# Designing a minibinder against RecX

The surface that this binder covers on the bacterial regulatory protein RecX is mostly helical, with a short loop alongside. It is rich in arginine, with glutamates and hydrophobic side chains scattered among the positive charges. The binder is a 73-residue chain with two helices. All structures and binding outcomes here are computer predictions, and none comes from an experiment.

Target sequence: MLTQREHSLQELRFKLQSRDFEEHKIDTILQRLSESGLQSDDRYTESYIASRTERGSGPVRIRAELRERGIDEALIETYLEGYAELWPALLQRVHDAKFGTEPCTDRKTLVRKARFLQHRGFPGELIRQFLFD

Starting binder: EEEEEEEDSELDRRWRELAKEAGKIIEKAFEELERFRGSSPEEAKRAAERLWDLFKRTQKEMERSFTRGFRRR

Here is the predicted structure of the unmutated complex.
């Protein structure tokens, strides 16, 4: 069941349920895995953020995805704060990879850039600062 | 691993669909901003502020719609 990658508590619960384990046995198994350190939502969250930022995803999307995977909100915010200084640089890198570095003031192109960055999950405030400030 | 890939594909699809709808709202707001071309600097500034308020609200709605588990907790 456990591979060479991190697993969220929710993922493991779903896998055990799909194998018809009883719920109280599932709870016992998951508790033992967590207490032994074989499962950690902390490590899962850190690994997830690292992977998705490398793929060019912004914090809005990453936060939404982690919530859906059952990670506690406080944990999500703790690890995203560790990347707080990197988001502007990531946004610029993602933008430049798609559009290049040539300055542009054409409104339609600015809208296309804003929609692209929003699609990648960057917050509107950061997009505004990058494109319009 | 295969289950992770299928779940990632579903999350990606869900995000893309919501982001596309959010993008349409944002684009329409920029079209409305064009109507203030040539307006006073103060009017243009107020129009831009309304655009970014709409952008922020639209993003929050997208996040809320994406997260099914929000209500579970």
């Amino acid at each position: 069941m456990l591979t060479q990658r991190e697993h969220s508590l929710q993922e493991l619960r779903f896998k055990l349920q799909s194998r018809d384990f009883e719920e109280h046995k599932i709870d016992t198994i998951l508790q033992r895995l967590s207490e032994s350190g074989l499962q950690s939502d902390d490590r899962y969250t850190e690994s997830y953020i690292a992977s998705r930022t490398e793929r060019g995803s912004g914090p809005v999307r990453i936060r939404a995805e982690l919530r859906e995977r059952g990670i506690d909100e406080a944990l999500i915010e703790t690890y995203l704060e560790g990347y707080a200084e990197l988001w502007p640089a990531l946004l610029q890198r993602v933008h430049d990879a798609k559009f290049g570095t040539e300055p542009c003031t054409d409104r339609k192109t600015l809208v296309r850039k804003a929609r692209f960055l929003q699609h990648r999950g960057f917050p509107g405030e950061l997009i505004r600062q990058f494109l319009f400030d | 691993e295969e289950e992770e890939e299928e779940e990632d594909s579903e999350l990606d699809r869900r995000w893309r669909e919501l982001a596309k709808e959010a993008g349409k709202i944002i684009e329409k707001a920029f079209e409305e901003l064009e109507r203030f071309r040539g307006s006073s600097p103060e009017e243009a500034k107020r129009a831009a502020e309304r655009l970014w308020d709409l952008f922020k609200r639209t993003q929050k709605e997208m996040e809320r719609s994406f997260t099914r588990g929000f209500r579970r907790r």

Every edit is made in the binder. Each mutant is built from, and compared with, the parent sequence, meaning the best design so far.

Mutant 1. The edits are Arg16Ala, Lys20Leu, Phe30Gly and Glu34Asn, all in the first helix. On the target, Arg16 rests against His119, Lys20 grazes Arg115, Phe30 lies on Val111 and Phe132, and Glu34 forms a salt bridge with Arg107. The result is a large predicted loss. All four replacements only brush the target. Removing an aromatic ring and a charge pair probably costs much, though the edits cannot be weighed separately.

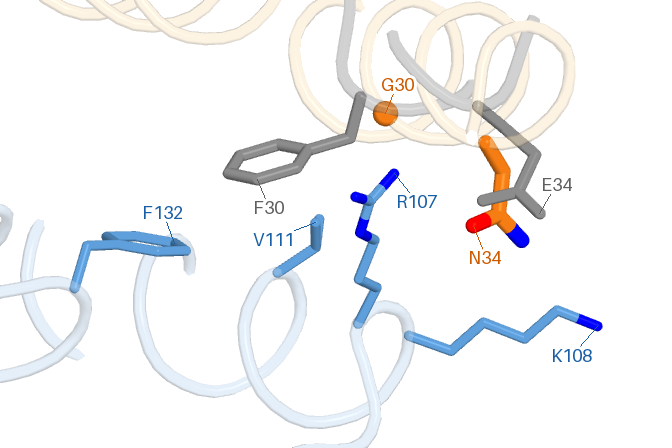
Phe30Gly and Glu34Asn near target Arg107, Val111 and Phe132, with old side chains in gray, new ones in orange and target residues in blue. In every panel, a dashed line is a polar contact in that particular model; the discussion ignores those that don't recur across predictions.

Mutant 2. This combines Ala19Ser, Glu27Asp, Phe55Val and Arg73Gln. Ala19 touches target His119, Glu27 lies against target Val111 and pairs with Arg115, and Phe55 covers target Gln118, Gly124 and Ile127. Arg73 has no lasting partner. Predicted binding is weaker. Ser19 adds a hydrogen bond to His119 and Asp27 keeps the salt bridge, but Asp27 leaves Val111 and Val55 hardly reaches Gly124. The shorter side chains may cover too little surface.

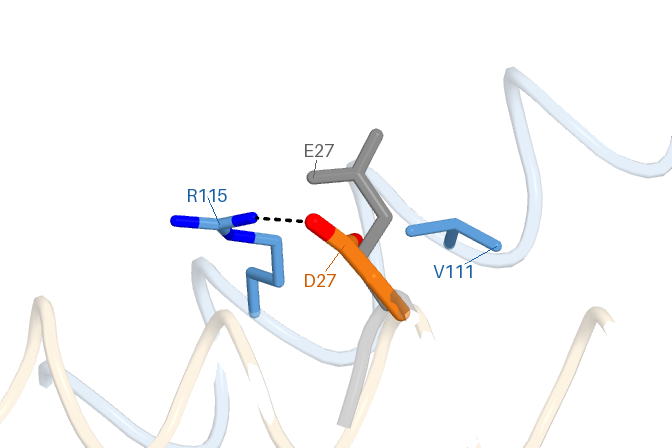
Glu27Asp with target Val111 and Arg115.

Mutant 3. Gly23Tyr replaces a residue whose backbone hydrogen-bonds to target Arg115. Predicted binding is far weaker, and the model cannot place the binder with confidence. Glycine lets a helix approach its partner closely, so there is probably no room here for a bulky ring.

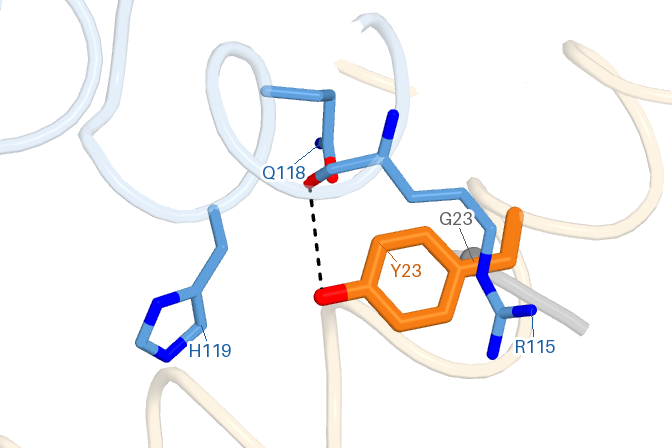
Gly23Tyr with target Arg115, Gln118 and His119.

Mutant 4. Arg14Lys exchanges one positive side chain for another at a salt bridge with target Glu68. A predicted loss follows. Lys14 still makes the bridge, and binder Glu63 gains one with target Arg63, so the contacts do not explain the result. Arginine's broad guanidinium group may simply hold the carboxylate better.

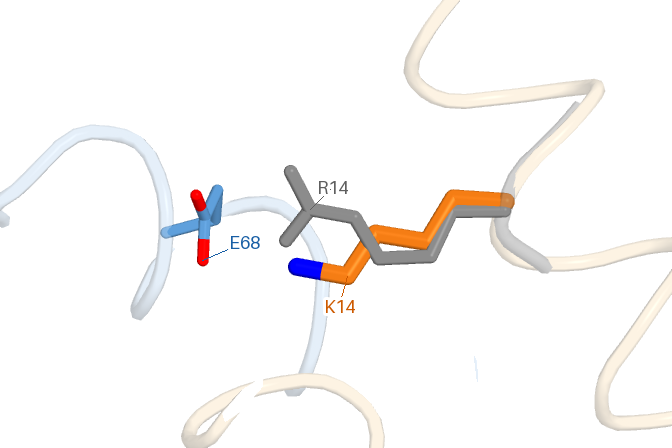
Arg14Lys with target Glu68.

Mutant 5. Here the edits are Glu4Ile, Lys24Trp, Trp52Tyr and Phe55Gln. Glu4 pairs with target Arg5, and Lys24 skims target Arg115. In the second helix, Trp52 lies on target Arg128 and Phe132, while Phe55 covers Gln118, Gly124 and Ile127. The predicted loss is large, and no reliable complex emerges. Shrinking one aromatic side chain and making its neighbour polar plausibly disrupts this patch, although the other edits may contribute.

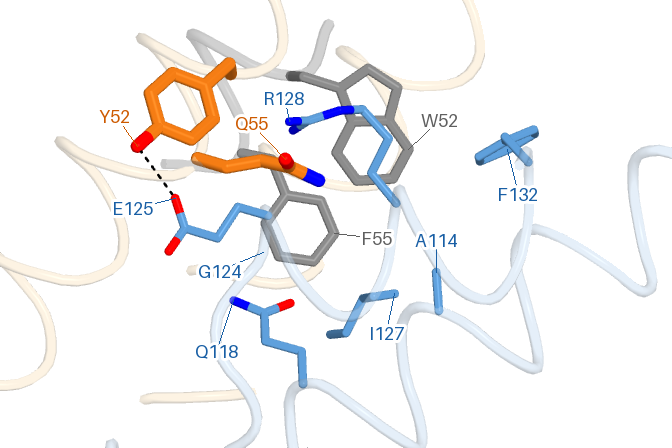
Trp52Tyr and Phe55Gln with target Gln118, Gly124, Ile127, Arg128 and Phe132.

Mutant 6. Asp8Tyr alters a residue that forms salt bridges with target Arg52 and Arg69. Predicted binding is essentially unchanged, and the parent sequence stays. Tyr8 rests against Arg52, and binder Glu63 again pairs with target Arg63. These contacts may offset the lost bridges.

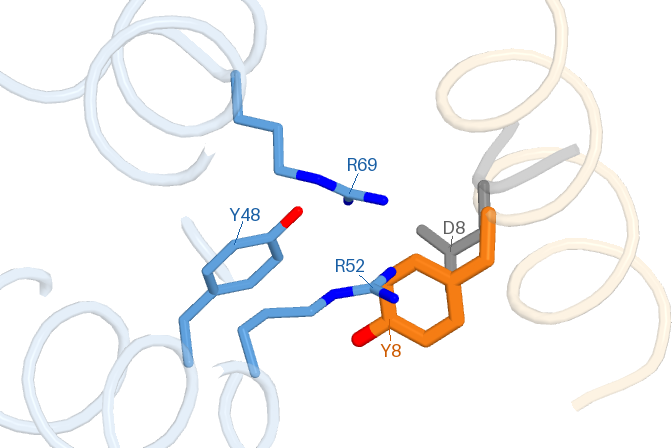
Asp8Tyr with target Tyr48, Arg52 and Arg69.

Mutant 7. Glu7Ala trims a side chain that only grazes target Arg69. This gives a predicted loss. Ala7 grazes the same residue, so the contacts offer no explanation. One possibility is that the negative charge attracts the arginine-rich surface from a distance.

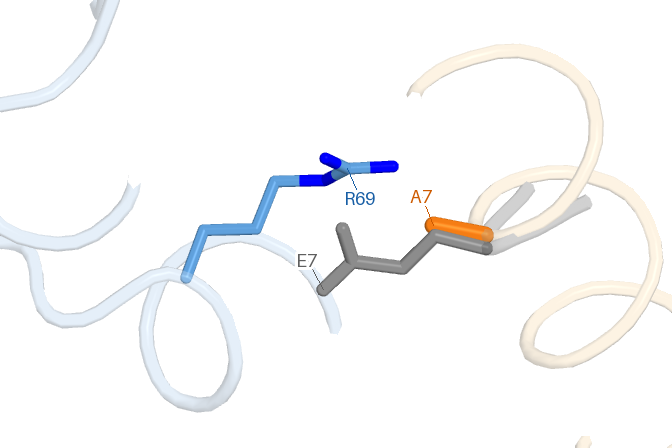
Glu7Ala with target Arg69.

Mutant 8. Glu3Leu, Glu4Asp, Glu7Leu and Glu27Arg come together. On the target, Glu3 brushes Lys15, Glu4 pairs with Arg5, Glu7 skims Arg69, and Glu27 meets Val111 and Arg115. Predicted binding weakens. Leu3 now lies on target Phe14 and Leu7 on Arg69, while Asp4 bridges Arg5 and Arg69 but approaches target Glu11. Arg27 puts a positive charge beside Arg115, a repulsion that may outweigh the added contacts.

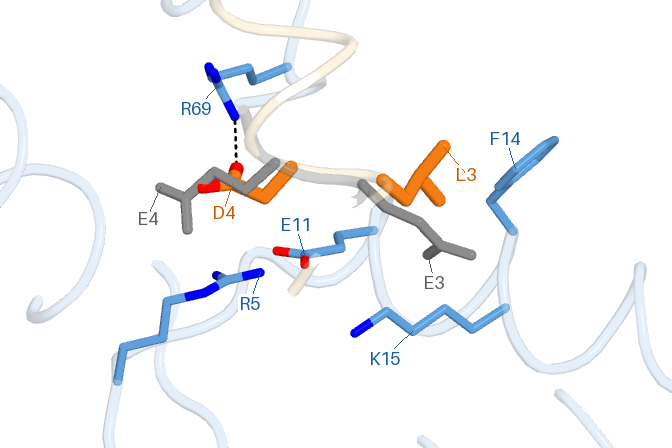
Glu4Asp and Glu3Leu with target Arg5, Glu11, Phe14, Lys15 and Arg69.

Mutant 9. Glu3Asp shortens a loop residue in faint contact with target Lys15. Predicted binding holds about level, and the edit is not adopted. Asp3 has no persistent partner, which suggests that the original contact matters little.

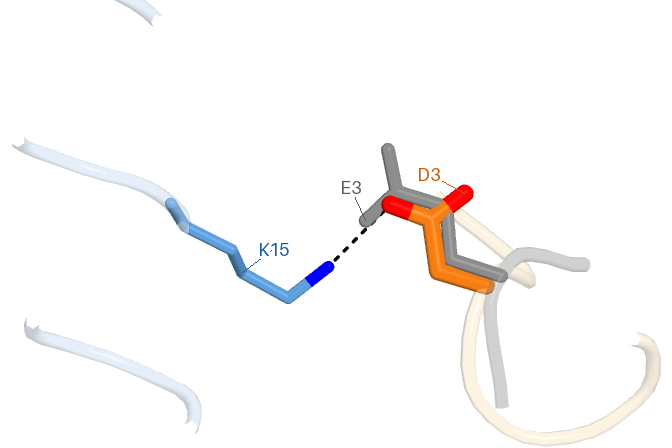
Glu3Asp with target Lys15.

Mutant 10. Glu63Asp shortens a second-helix residue that lies against target Val60 and pairs with target Arg67. Predicted binding falls sharply. Asp63 keeps the salt bridge but touches Ala64 in place of Val60. Charge alone seems insufficient: glutamate's extra methylene may supply the reach to Val60, and aspartate is also a poorer helix former.

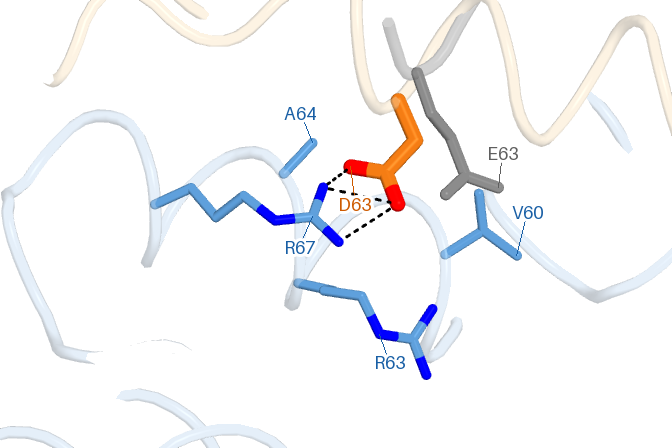
Glu63Asp with target Val60, Arg63, Ala64 and Arg67.

Mutant 11. Arg13Lys changes a first-helix residue with no regular contact with the target. The outcome is a predicted gain, and this mutant becomes the parent sequence. Lys13 makes no lasting contact either, but binder Phe30 reaches target Ala114 and binder Glu63 pairs with target Arg63. That bridge also appears in mutants 4 and 6 without a gain, so the cause is unclear and probably indirect.

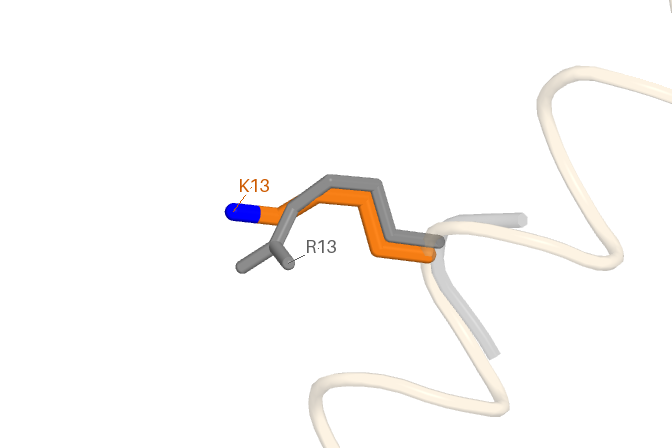
Arg13Lys, with no target residue near enough to draw.

Mutant 12. The edits are Ala19Pro, Glu27Gly, Phe30Met and Arg37Phe. On the target, Ala19 meets His119, Glu27 meets Val111 and Arg115, Phe30 covers Val111, Ala114 and Phe132, and Arg37 sits near the similarly charged Arg107. A large predicted loss results, with no dependable placement of the binder. Proline and glycine both destabilize helices, so the first helix may suffer along with its contacts.

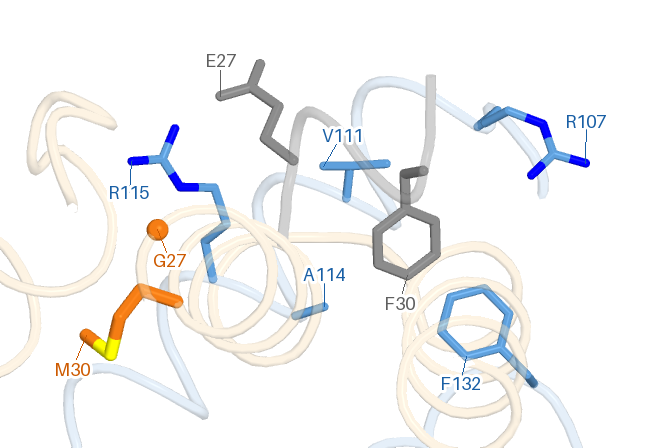
Phe30Met and Glu27Gly, overlaid on the earlier design's pose, with target Val111, Ala114, Arg115 and Phe132.

Mutant 13. This tests Glu4Pro, Leu11Arg, Thr67Asn and Arg68Tyr. Glu4 pairs with target Arg5, Leu11 rests on target Glu68, Thr67 skims target Ala64, Arg67 and Glu68, and Arg68 has no settled partner. There is little predicted change, so the parent sequence stands. Pro4 gives up the salt bridge, and Tyr68 stays unengaged. Arg11 pairs with Glu68 but lies near positive Arg69, while Asn67 touches target Arg67 and hydrogen-bonds to the Glu68 backbone. Gains and losses may cancel.

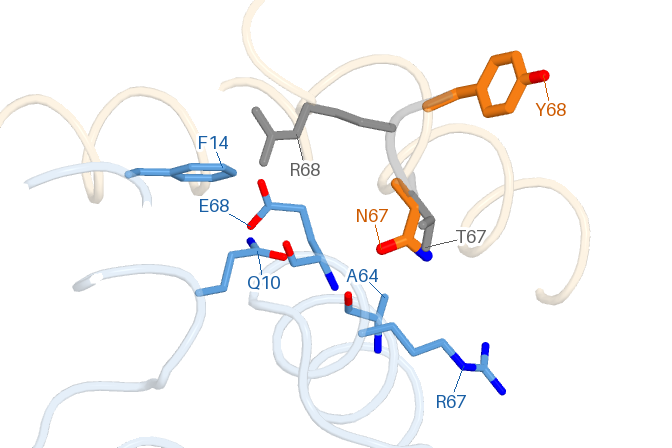
Thr67Asn and Arg68Tyr with target Ala64, Arg67 and Glu68.

Mutant 14. Glu27Asn puts a shorter, neutral side chain where glutamate touches target Val111 and pairs with target Arg115. Predicted binding is much weaker. Asn27 still touches Arg115, but the salt bridge and the Val111 contact disappear, and binder Phe30 leaves target Ala114. Together with the aspartate, arginine and glycine mutants, this single edit suggests that both charge and length matter here.

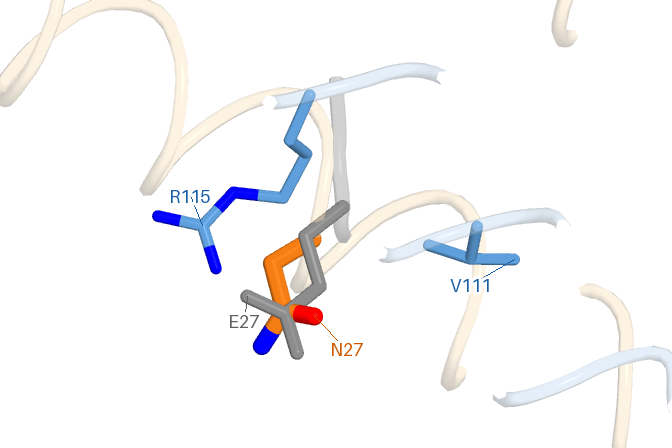
Glu27Asn with target Val111 and Arg115.

Mutant 15. Glu3Trp, Glu4Val, Phe30Thr and Arg68Leu are combined. On the target, Glu3 grazes Lys15, Glu4 pairs with Arg5, and Phe30 covers Val111, Ala114 and Phe132. Binder Arg68 is unengaged. The mutant shows a large predicted loss. Trp3 finds target Phe14, but Val4 and Leu68 make only glancing contact. Thr30 retains just Val111, and binder Gly23 loses its hydrogen bond to Arg115. As in mutants 1 and 12, losing the phenylalanine is a likely contributor, though it is never edited alone.

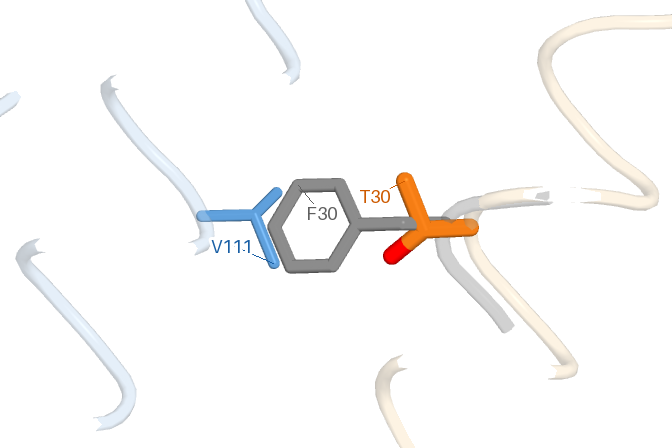
Phe30Thr with target Val111, the old binder overlaid on the new pose.

Mutant 16. The edits are Glu3Asp, Leu11Glu, Arg16Asn and Phe70Lys. Glu3 brushes target Lys15, Leu11 rests on target Glu68, Arg16 lies against target His119, and Phe70 has no stable partner. Predicted binding is stronger, and all four edits enter the parent sequence. Glu11 forms a salt bridge with target Arg69 despite the nearby negative Glu68, and Asn16 hydrogen-bonds to His119. Asp3 and Lys70 make no lasting contact. The new polar pairings are plausible causes, but neither is tested alone.

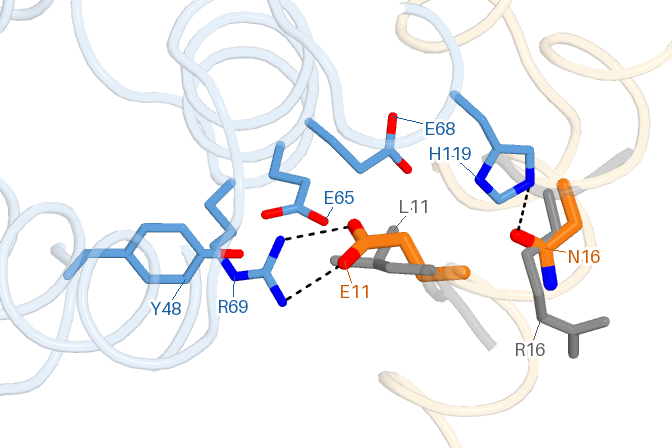
Leu11Glu and Arg16Asn with target Glu65, Glu68, Arg69 and His119.

Mutant 17. This joins Gly23Asp, Gln59Lys, Phe66Leu and Arg71Tyr. Gly23 hydrogen-bonds through its backbone to target Arg115. Gln59 touches target Val60 and Pro123 and hydrogen-bonds to the backbone of Phe122 and Gly124. Phe66 covers target Ala64, Glu65 and Glu68, and Arg71 has no fixed partner. Predicted binding drops steeply, and the binder's position becomes uncertain. Crowding at position 23 would fit mutant 3, and lysine cannot reproduce the hydrogen bonding of glutamine's amide, but the edits' shares are unknown.

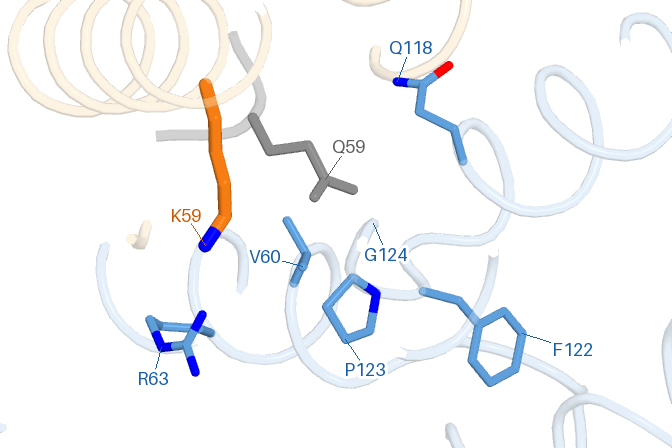
Gln59Lys, overlaid on the earlier design's pose, with target Val60, Phe122, Pro123 and Gly124.

The best design is mutant 16, which carries Glu3Asp, Leu11Glu, Arg13Lys, Arg16Asn and Phe70Lys. Its predicted binding is stronger than that of the starting binder, and its interface is modelled with confidence.

Final binder: EEDEEEEDSEEDKRWNELAKEAGKIIEKAFEELERFRGSSPEEAKRAAERLWDLFKRTQKEMERSFTRGKRRR

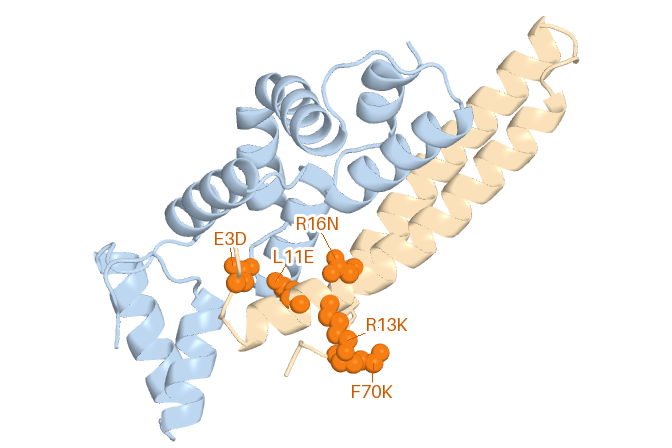
The final complex, with the target in pale blue, the binder in pale orange and side chains that differ from the start as orange spheres.

For this target, the predictions favor acidic side chains that reach its arginines, set among aromatic ones that cover its exposed patches. Single edits give the firmest guidance: binder Glu27 for target Val111 and Arg115, Glu63 for target Val60 and Arg67, and Gly23 where the helix passes close to Arg115. Binder Arg14 and Glu7 are also worth keeping. Combined edits support Phe30, Trp52 and Phe55 over the target surface from Val111 to Phe132, Gln59 at the target's loop, and Glu11 and Asn16 facing target Arg69 and His119. Binder Trp15 lies on target Val60, Arg61 and Ala64 but remains untested, while positions 3 and 8 tolerate some change. The predictions argue against bulk at position 23, shorter side chains at 27 and 63, loss of the negative charge at 27, and removal of the interface's aromatic rings.